The target was an HTH hxlR-type domain-containing protein from Actinoplanes, and the sequence used may represent only one domain of it. The site was a largely helical surface, interrupted by a short loop, that mixed nonpolar and charged side chains. The binder was a 67-residue minibinder of two helices joined by a loop. No design was made or tested, and all structures and binding effects were computed.

Target sequence: MARYLSSRATCRLGGVKIDIEQLIRISDLFRFRWDPPILAVLAEAPFRFRALHGRLETHVGEHVDDNALTRSLYRLTRAGLVRVDTIRSGRRPIKTYSLSDKGREHLATYEALVAVYTHLRLPSAKCGGLCPVHERRPMERTEATDSMYVPNCQ

Starting binder sequence: SEKEELKAEIKSLKKALDGFKKWYKEYNEAAADDEDGEDAELSEKYFQKFIKEAEKGLDKEEKKLKQ

Predicted complex (target, then binder):
């Protein structure tokens, strides 16, 4: 039996990838597009800034500006979703970012949103109505075909 | 049964959506002066529309299970 949360879970703790592609699609609902993917990456393991940045770019498949990542981490830390631990390694302190308990609970709500989005085939927030474009992605823009997606995700 | 499991899952998703709506407002209010990101009012409008459609969809699925 397929469950909304468990049977489709590429988004589990302990190295199971969250469905980043679907998470990115709902991230357009949010003012800060990198905040949800950052939480998903930190569910895998704690990271230093450089490692986090590289891992995030691997998941989202596009360049992420260093300053944008810094601002997102500040916001998420201030909200209590991300923890920063300072660890002495040699003479220079090293910051490691990790998901807090509150961050793990919040990430679970993103998983619920993704499950609802994909199961109910909801339109993208930007489309404003029924928009099969995100459901029929292979036909949208990846090939220059005359099968235009039906309008109008503005 | 499978039907009862689906009903329970729909209830859980509706509860998660309600919690997320409250959190979303608080998060954006705390970042009101932030220059980063999308326009706050437009983002809120899109978010509320998505949540409303999701709630309608879940209600419809729940209704089907009740017969």
């Amino acid at each position: 039996m397929a469950r909304y949360l468990s049977s489709r879970a590429t988004c589990r703790l302990g190295g199971v990838k969250i469905d980043i592609e679907q998470l990115i699609r709902i991230s357009d609902l949010f003012r800060f597009r990198w905040d949800p993917p950052i939480l998903a990456v930190l569910a895998e393991a704690p990271f230093r800034f450089r490692a986090l940045h590289g891992r995030l770019e691997t998941h989202v498949g596009e360049h992420v500006d260093d300053n944008a990542l810094t601002r997102s981490l500040y916001r998420l830390t201030r909200a209590g979703l991300v923890r920063v631990d300072t660890i002495r390694s040699g003479r220079r302190p090293i910051k490691t970012y990790s998901l807090s308990d509150k961050g793990r609970e919040h990430l679970a709500t993103y998983e619920a949103l993704v499950a609802v989005y994909t199961h109910l085939r909801l339109p993208s927030a930007k489309c404003g109505g029924l928009c099969p474009v995100h459901e029929r992605r292979p036909m949208e823009r990846t090939e220059a075909t005359d099968s235009m997606y039906v309008p109008n995700c503005q | 049964s499978e039907k009862e499991e689906l009903k329970a899952e729909i209830k859980s998703l509706k509860k998660a959506l309600d919690g997320f709506k409250k959190w979303y407002k608080e998060y954006n209010e705390a970042a009101a002066d932030d220059e980063d990101g999308e326009d706050a009012e437009l983002s809120e409008k899109y978010f509320q529309k998505f949540i409303k459609e999701a709630e309608k969809g879940l209600d419809k699925e729940e209704k089907k299970l009740k017969q």

## Position 23

With alanine in place of the binder's Trp23, predicted affinity rose above that of the starting design. The tryptophan, in the first helix, had lain against the target's Leu81 and His106, whereas alanine touched Thr109. The binder's Tyr27 now reached Leu76, Leu81 and His106 of the target, suggesting that removing the indole had made room for it. Although the binder's Leu13 and Phe20 gave up some contacts, this variant became the working design.

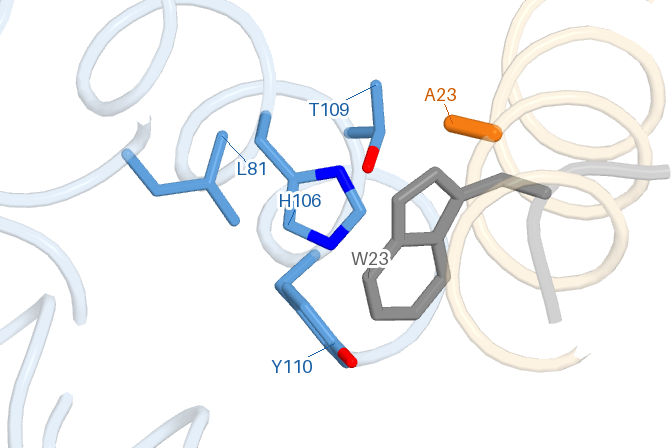
Alanine (orange) in place of Trp23 (gray), with target residues Leu81, His106, Thr109 and Tyr110 in blue. Each close-up shows one of several predicted models, with close polar atoms joined by dashes; the text counts only contacts that most of the models share.

## Position 24

The complex with glutamate in place of Tyr24 was likely far looser than that of the working design. This first-helix tyrosine had packed against the target's Phe30 and hydrogen-bonded to the backbone at Leu29 and Arg31. Glutamate lacks both the ring and the hydroxyl donor, which may explain why the variant could not be placed reliably.

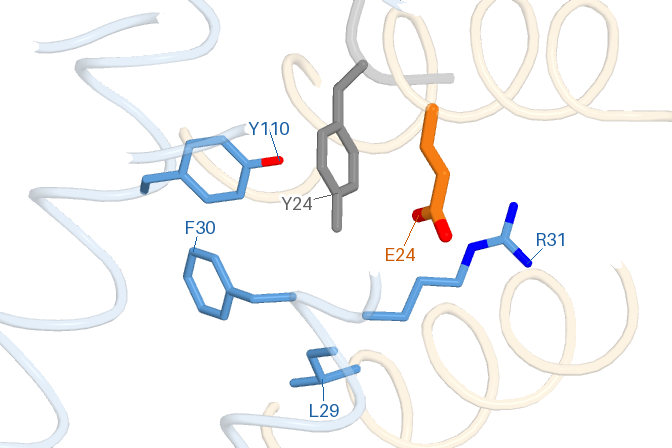
Glutamate in place of Tyr24, with target residues Leu29, Phe30 and Arg31.

## Positions 31, 34, 43 and 61

Tyrosines in place of Ala31, Ser43 and Glu61, with alanine in place of Asp34, were predicted to be much worse, and no dependable pose emerged. Ala31 and Ser43 had sat against the target's Arg31–Phe32 loop, where large rings might not fit. The substitutions also removed the groups behind Asp34's salt bridge to target Arg75 and Glu61's hydrogen bond to target His119, so no single cause could be assigned.

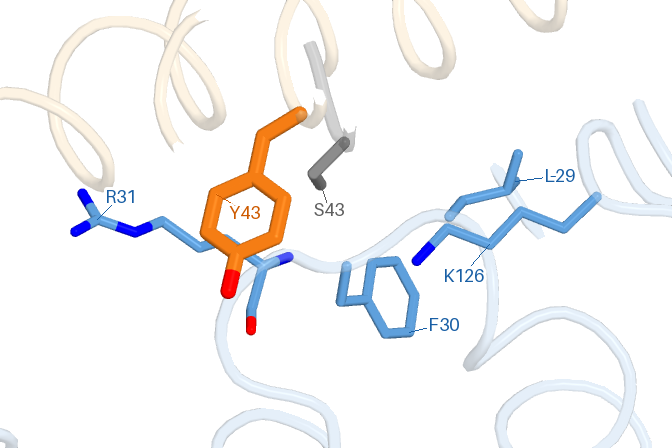
Tyrosine in place of Ser43, overlaid on the earlier pose, with target residues Leu29, Phe30 and Arg31.

## Position 9

Isoleucine in place of Glu9 produced weaker predicted binding. Neither side chain, early in the first helix, kept steady contact with the target. The pose shifted and the binder's Tyr27 lost touch with target Arg75, but the contacts at position 9 offered no explanation.

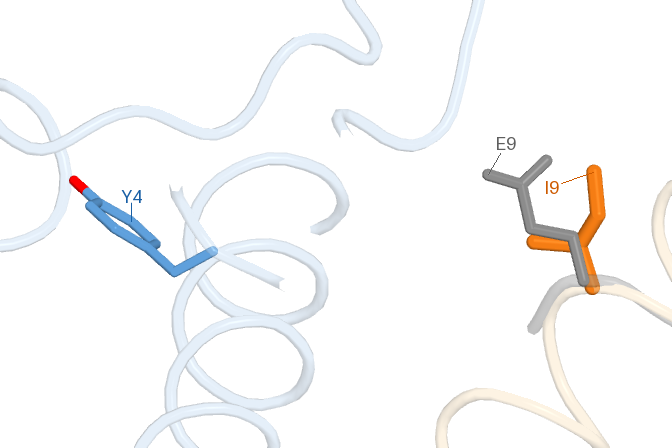
Isoleucine in place of Glu9, with target residue Tyr4.

## Positions 13 and 47

Against methionine in place of Leu13 and alanine in place of Phe47, the working design held the predicted advantage. Methionine kept the leucine's contacts with target Val116 and His119 but lost Ala115. Position 47, in the second helix, only grazed target Leu29 before and after. Poorer packing at 13 or lost bulk between the binder's helices might have been responsible.

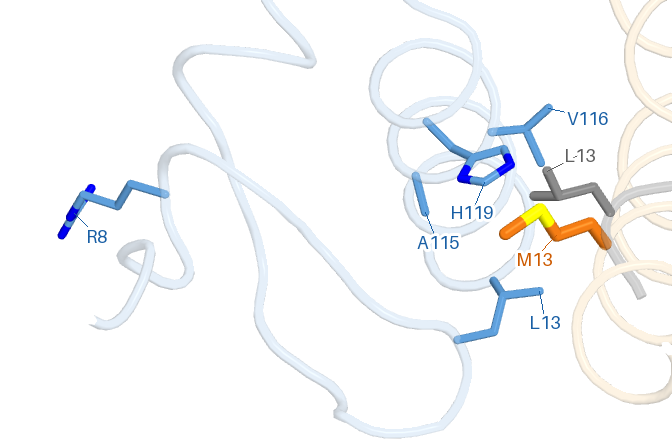
Methionine in place of Leu13, with target residues Ala115, Val116 and His119.

## Positions 40 and 43

With tryptophans in place of Ala40 and Ser43, affinity probably sank far below that of the working design, and the binder's position became uncertain. Both small second-helix residues had rested against target Arg31. As in the variant carrying Tyr43, crowding of the target's loop was a plausible cause, though position 43 was never changed alone.

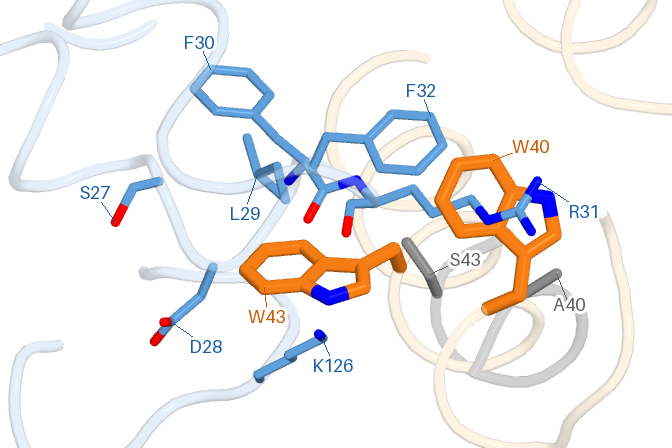
Tryptophans in place of Ala40 and Ser43, overlaid on the earlier pose, with target residues Asp28 to Phe32.

## Positions 5, 13, 20 and 50

With phenylalanine in place of Glu5, alanine in place of Leu13, methionine in place of Phe20 and leucine in place of Phe50, the complex was likely much looser. Glu5 had made no lasting contact, but Phe20 had covered the target's Thr109, Tyr110 and Leu113, and Phe50 its Leu29, Leu113, Tyr117 and Leu122. Losing both rings while shortening residue 13 presumably left this nonpolar face poorly covered, and no convincing complex was obtained.

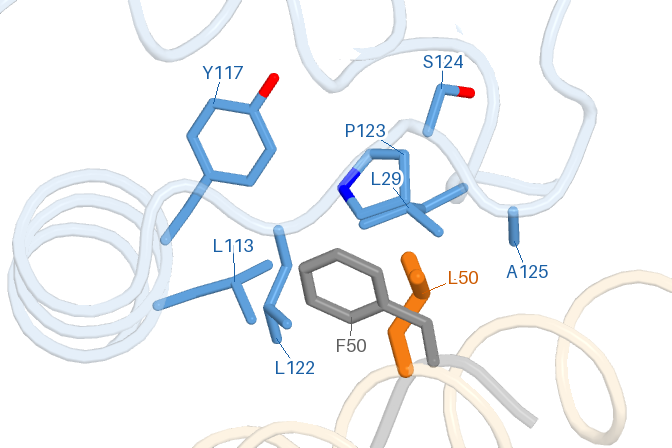
Leucine in place of Phe50, overlaid on the earlier pose, with target residues Leu29, Leu113, Tyr117 and Leu122.

## Position 13

Aspartate in place of Leu13 was, by prediction, far worse, and yielded no trustworthy pose. Leucine had packed against the target's Ala115, Val116 and His119. A carboxylate there would probably have had to shed water with little compensation from that largely nonpolar patch.

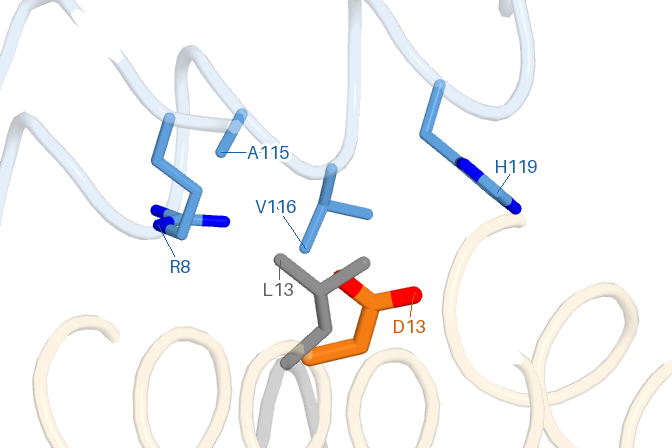
Aspartate in place of Leu13, overlaid on the earlier pose, with target residues Ala115, Val116 and His119.

## Positions 23, 34, 53 and 61

Glutamate in place of Ala23, methionine in place of Asp34, alanine in place of Glu53 and threonine in place of Glu61 produced much weaker predicted binding, with no secure placement. Glutamate brought bulk and charge to a position facing target Thr109, while methionine could not form a salt bridge with target Arg75. Glu61's contact with target His119 was also at stake, whereas Glu53 had only brushed target Leu122. The effects could not be separated.

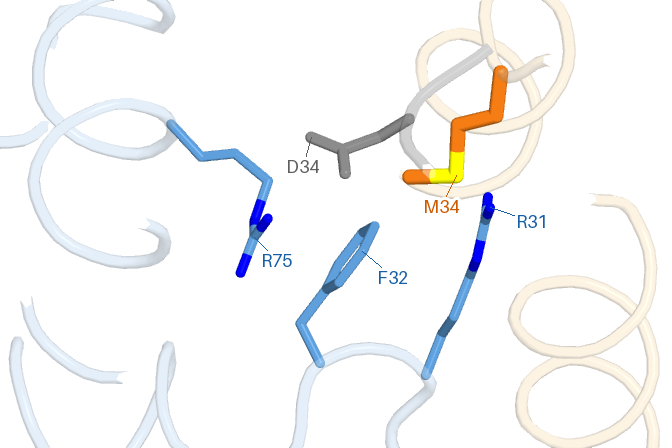
Methionine in place of Asp34, overlaid on the earlier pose, with target residues Arg31, Phe32 and Arg75.

## Positions 46 and 54

Arginine in place of Tyr46 and leucine in place of Ala54 gave the variant the predicted advantage. Tyr46 had leaned on target Lys126; arginine instead hydrogen-bonded to the target's backbone at Asp28 and packed against Leu29, despite lying near the like-charged Arg136. Further along the second helix, leucine packed against target Val116, Tyr117 and Leu120, a patch that alanine had scarcely reached. Either substitution might have supplied the gain, and both were carried forward.

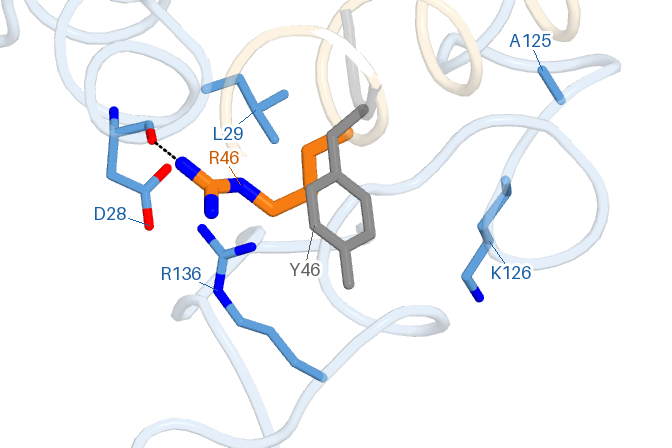
Arginine in place of Tyr46, with target residues Asp28, Leu29, Lys126 and Arg136.

## Position 34

With asparagine in place of Asp34, affinity probably stayed level with the working design. By this stage the aspartate, in the binder's loop, only skimmed target Arg31, and asparagine made no steady contact in a shifted pose. The charge appeared dispensable in this background, but the substitution was not retained.

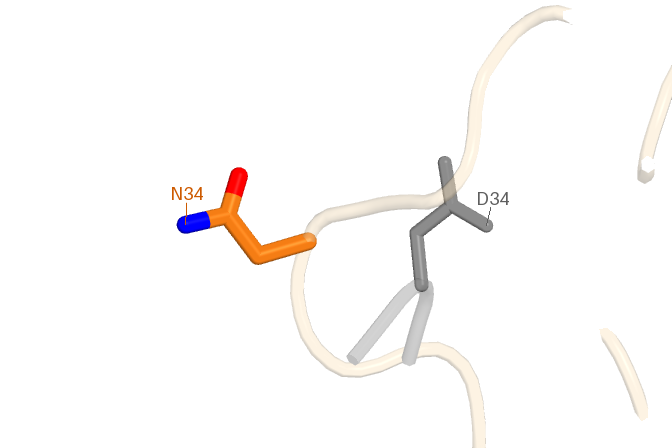
Asparagine in place of Asp34, with the earlier binder overlaid on the new pose and no target residue near enough to draw.

## Positions 12, 30, 38 and 53

With tyrosines in place of Ser12 and Glu53, methionine in place of Ala30 and aspartate in place of Glu38, the complex was likely about as tight as before. Tyr12 reached target Leu5, Met30 met target Ala79, and Tyr53 lay against target Leu130, Cys131 and Pro132, while position 38 lost its faint contact with target Arg31. The added, mostly peripheral packing brought no evident net benefit, and the working design stood.

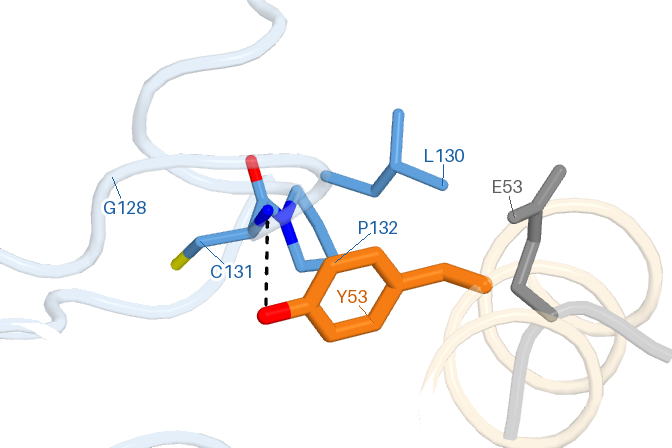
Tyrosine in place of Glu53, with target residues Leu130, Cys131 and Pro132.

## Position 38

Tyrosine in place of Glu38 was predicted to be neutral. It packed against target Arg31, which the glutamate had hardly reached, but this added loop contact was apparently worth little and was not kept.

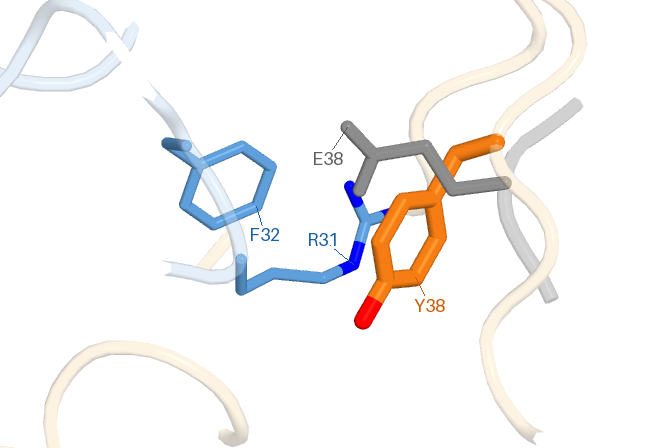
Tyrosine in place of Glu38, with target residues Arg31 and Phe32.

## Position 27

Arginine in place of Tyr27 left predicted binding essentially unaltered. The tyrosine had hydrogen-bonded to the target's Asp35 and packed among Phe32, Leu76, Ala79, Leu81 and His106, of which arginine kept only His106. New hydrogen bonds from the binder's Asn28 and Ala31 to target Arg31, and contact between its Asp34 and target Arg75, may have compensated. Tyrosine remained in the working design.

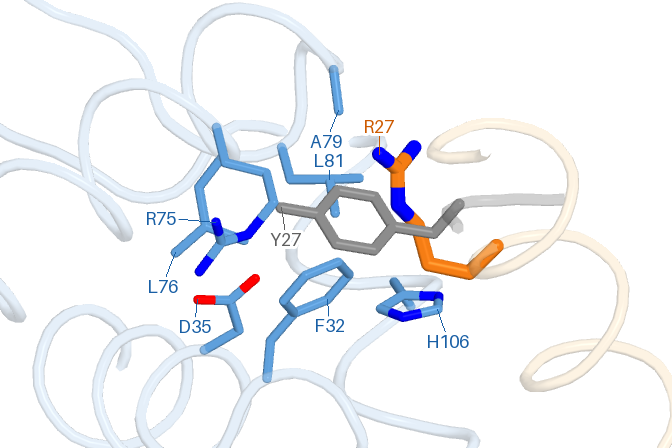
Arginine in place of Tyr27, with target residues Phe32, Asp35, Leu76, Ala79, Leu81 and His106.

## Position 53

Leucine in place of Glu53 tied with the working design in predicted binding. Neither side chain engaged the target steadily from this second-helix position, and glutamate was retained.

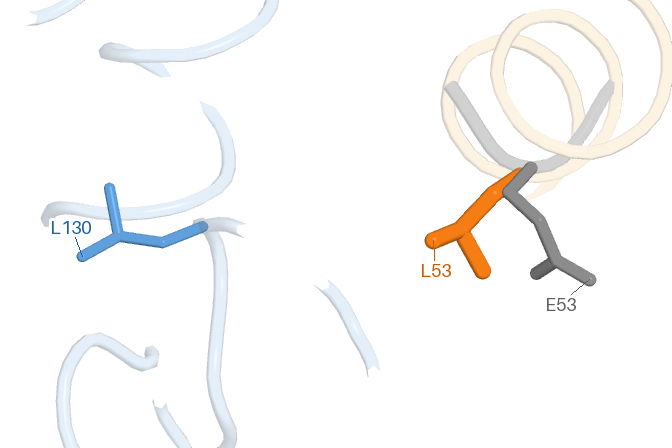
Leucine in place of Glu53, with target residue Leu130.

## Positions 13, 28, 30 and 38

With valine in place of Leu13, leucine in place of Asn28, lysine in place of Ala30 and methionine in place of Glu38, affinity probably rose above that of the working design. In a shifted pose, Val13 kept only target Tyr4, while the binder's Leu17 gained target Leu113. Leu28 packed against target Phe32 as well as Arg31, and Lys30 hydrogen-bonded to the backbone of target Ala79 despite the nearby target Lys102. Met38 packed against target Arg31 and hydrogen-bonded to it through its own backbone. A closer hold on the target's loop may have helped, although no substitution was isolated. All four entered the working design.

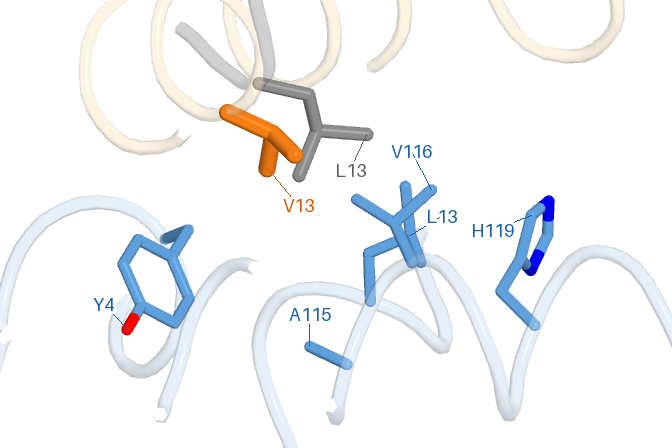
Valine in place of Leu13, with target residues Tyr4, Ala115, Val116 and His119.

## Positions 17, 23, 28 and 49

With valines in place of Leu17 and Leu28, proline in place of Ala23 and arginine in place of Lys49, the complex was likely far looser. Val17 still touched target Leu113 and position 49 remained uninvolved, but Pro23 lost target Thr109 and Val28 lost target Phe32. As the pose moved, the binder's Tyr27 parted from target His106 and its Lys30 from target Ala79. Proline cannot donate a helical hydrogen bond and valine suits helices less than leucine, so the first helix may have been disturbed.

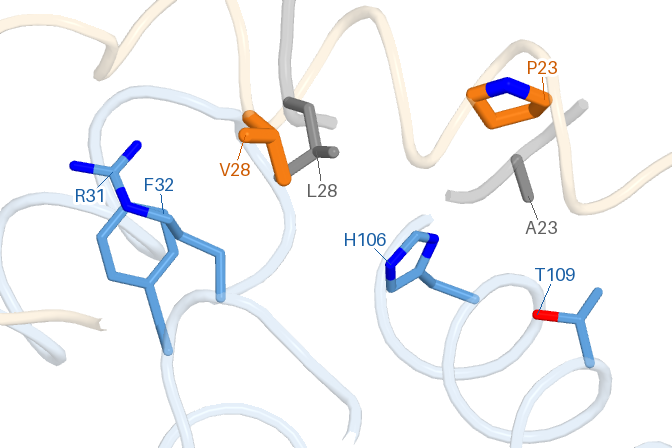
Valine in place of Leu28 and proline in place of Ala23, with target residues Arg31, Phe32, His106 and Thr109.

## Position 54

Tryptophan in place of Leu54 was predicted to be much worse, and the model could not settle on a complex. Leucine had fitted against target Val116 and Leu120, in a space that accepted alanine or leucine but was probably too small for an indole.

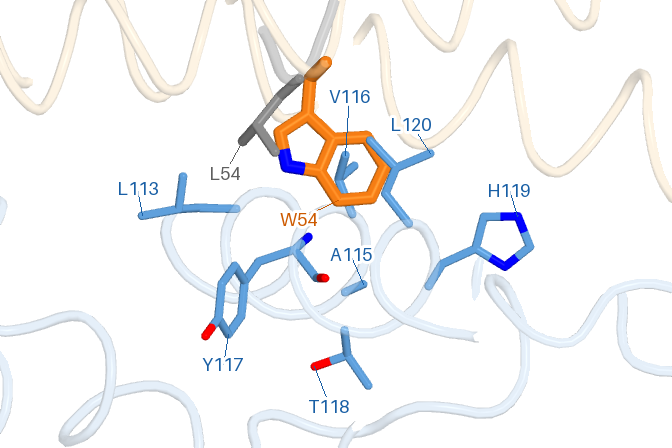
Tryptophan in place of Leu54, overlaid on the earlier pose, with target residues Leu113, Val116, Tyr117 and Leu120.

## The resulting design

The best design combined Val13, Ala23, Leu28, Lys30, Met38, Arg46 and Leu54. Its interface was modelled with confidence, and its predicted binding far exceeded that of the starting design.

Final binder sequence: SEKEELKAEIKSVKKALDGFKKAYKEYLEKAADDEDGMDAELSEKRFQKFIKELEKGLDKEEKKLKQ

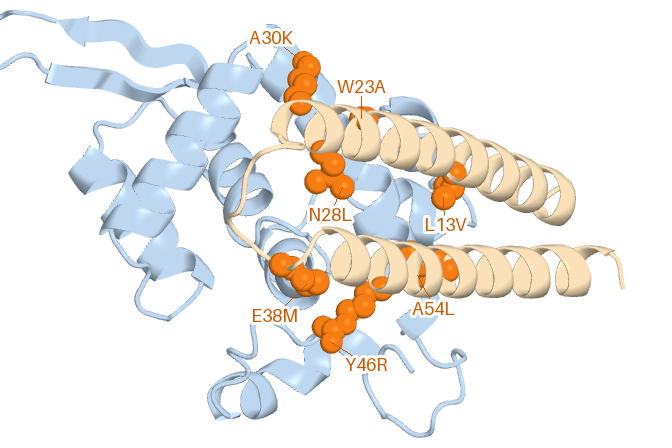
The final complex, with the target in pale blue, the binder in pale orange and side chains differing from the start as orange spheres.

The predictions favored nonpolar cover over the target's Leu29 and its helix from Thr109 to Leu120. This came from the binder's Phe20, Phe50, Leu17 and Leu58, with a medium-sized aliphatic residue at 54 and a nonpolar one at 13. They also favored tyrosine at 24, against the Phe30 ring and loop backbone of the target, and alanine at 23, which apparently let Tyr27 reach further across the site, although arginine was tolerated at 27.

Around the target's Arg31 and Phe32, the favored design had small residues at 31, 40 and 43, with Leu28 and Met38 alongside. Its Asp34 and Asp36 paired with target Arg75, and Asp36 also with Arg71, though the charge at 34 had earlier seemed optional. Lys30 and Arg46 arrived in improved variants, but neither was tested alone, and position 53 appeared indifferent.

The predictions argued most directly against acidic residues at 13 or 24, tryptophan at 23 or 54 and, for unclear reasons, isoleucine at 9. Combined substitutions also cautioned against large rings at 31, 40 and 43, proline or glutamate at 23, and removing both phenylalanines at 20 and 50.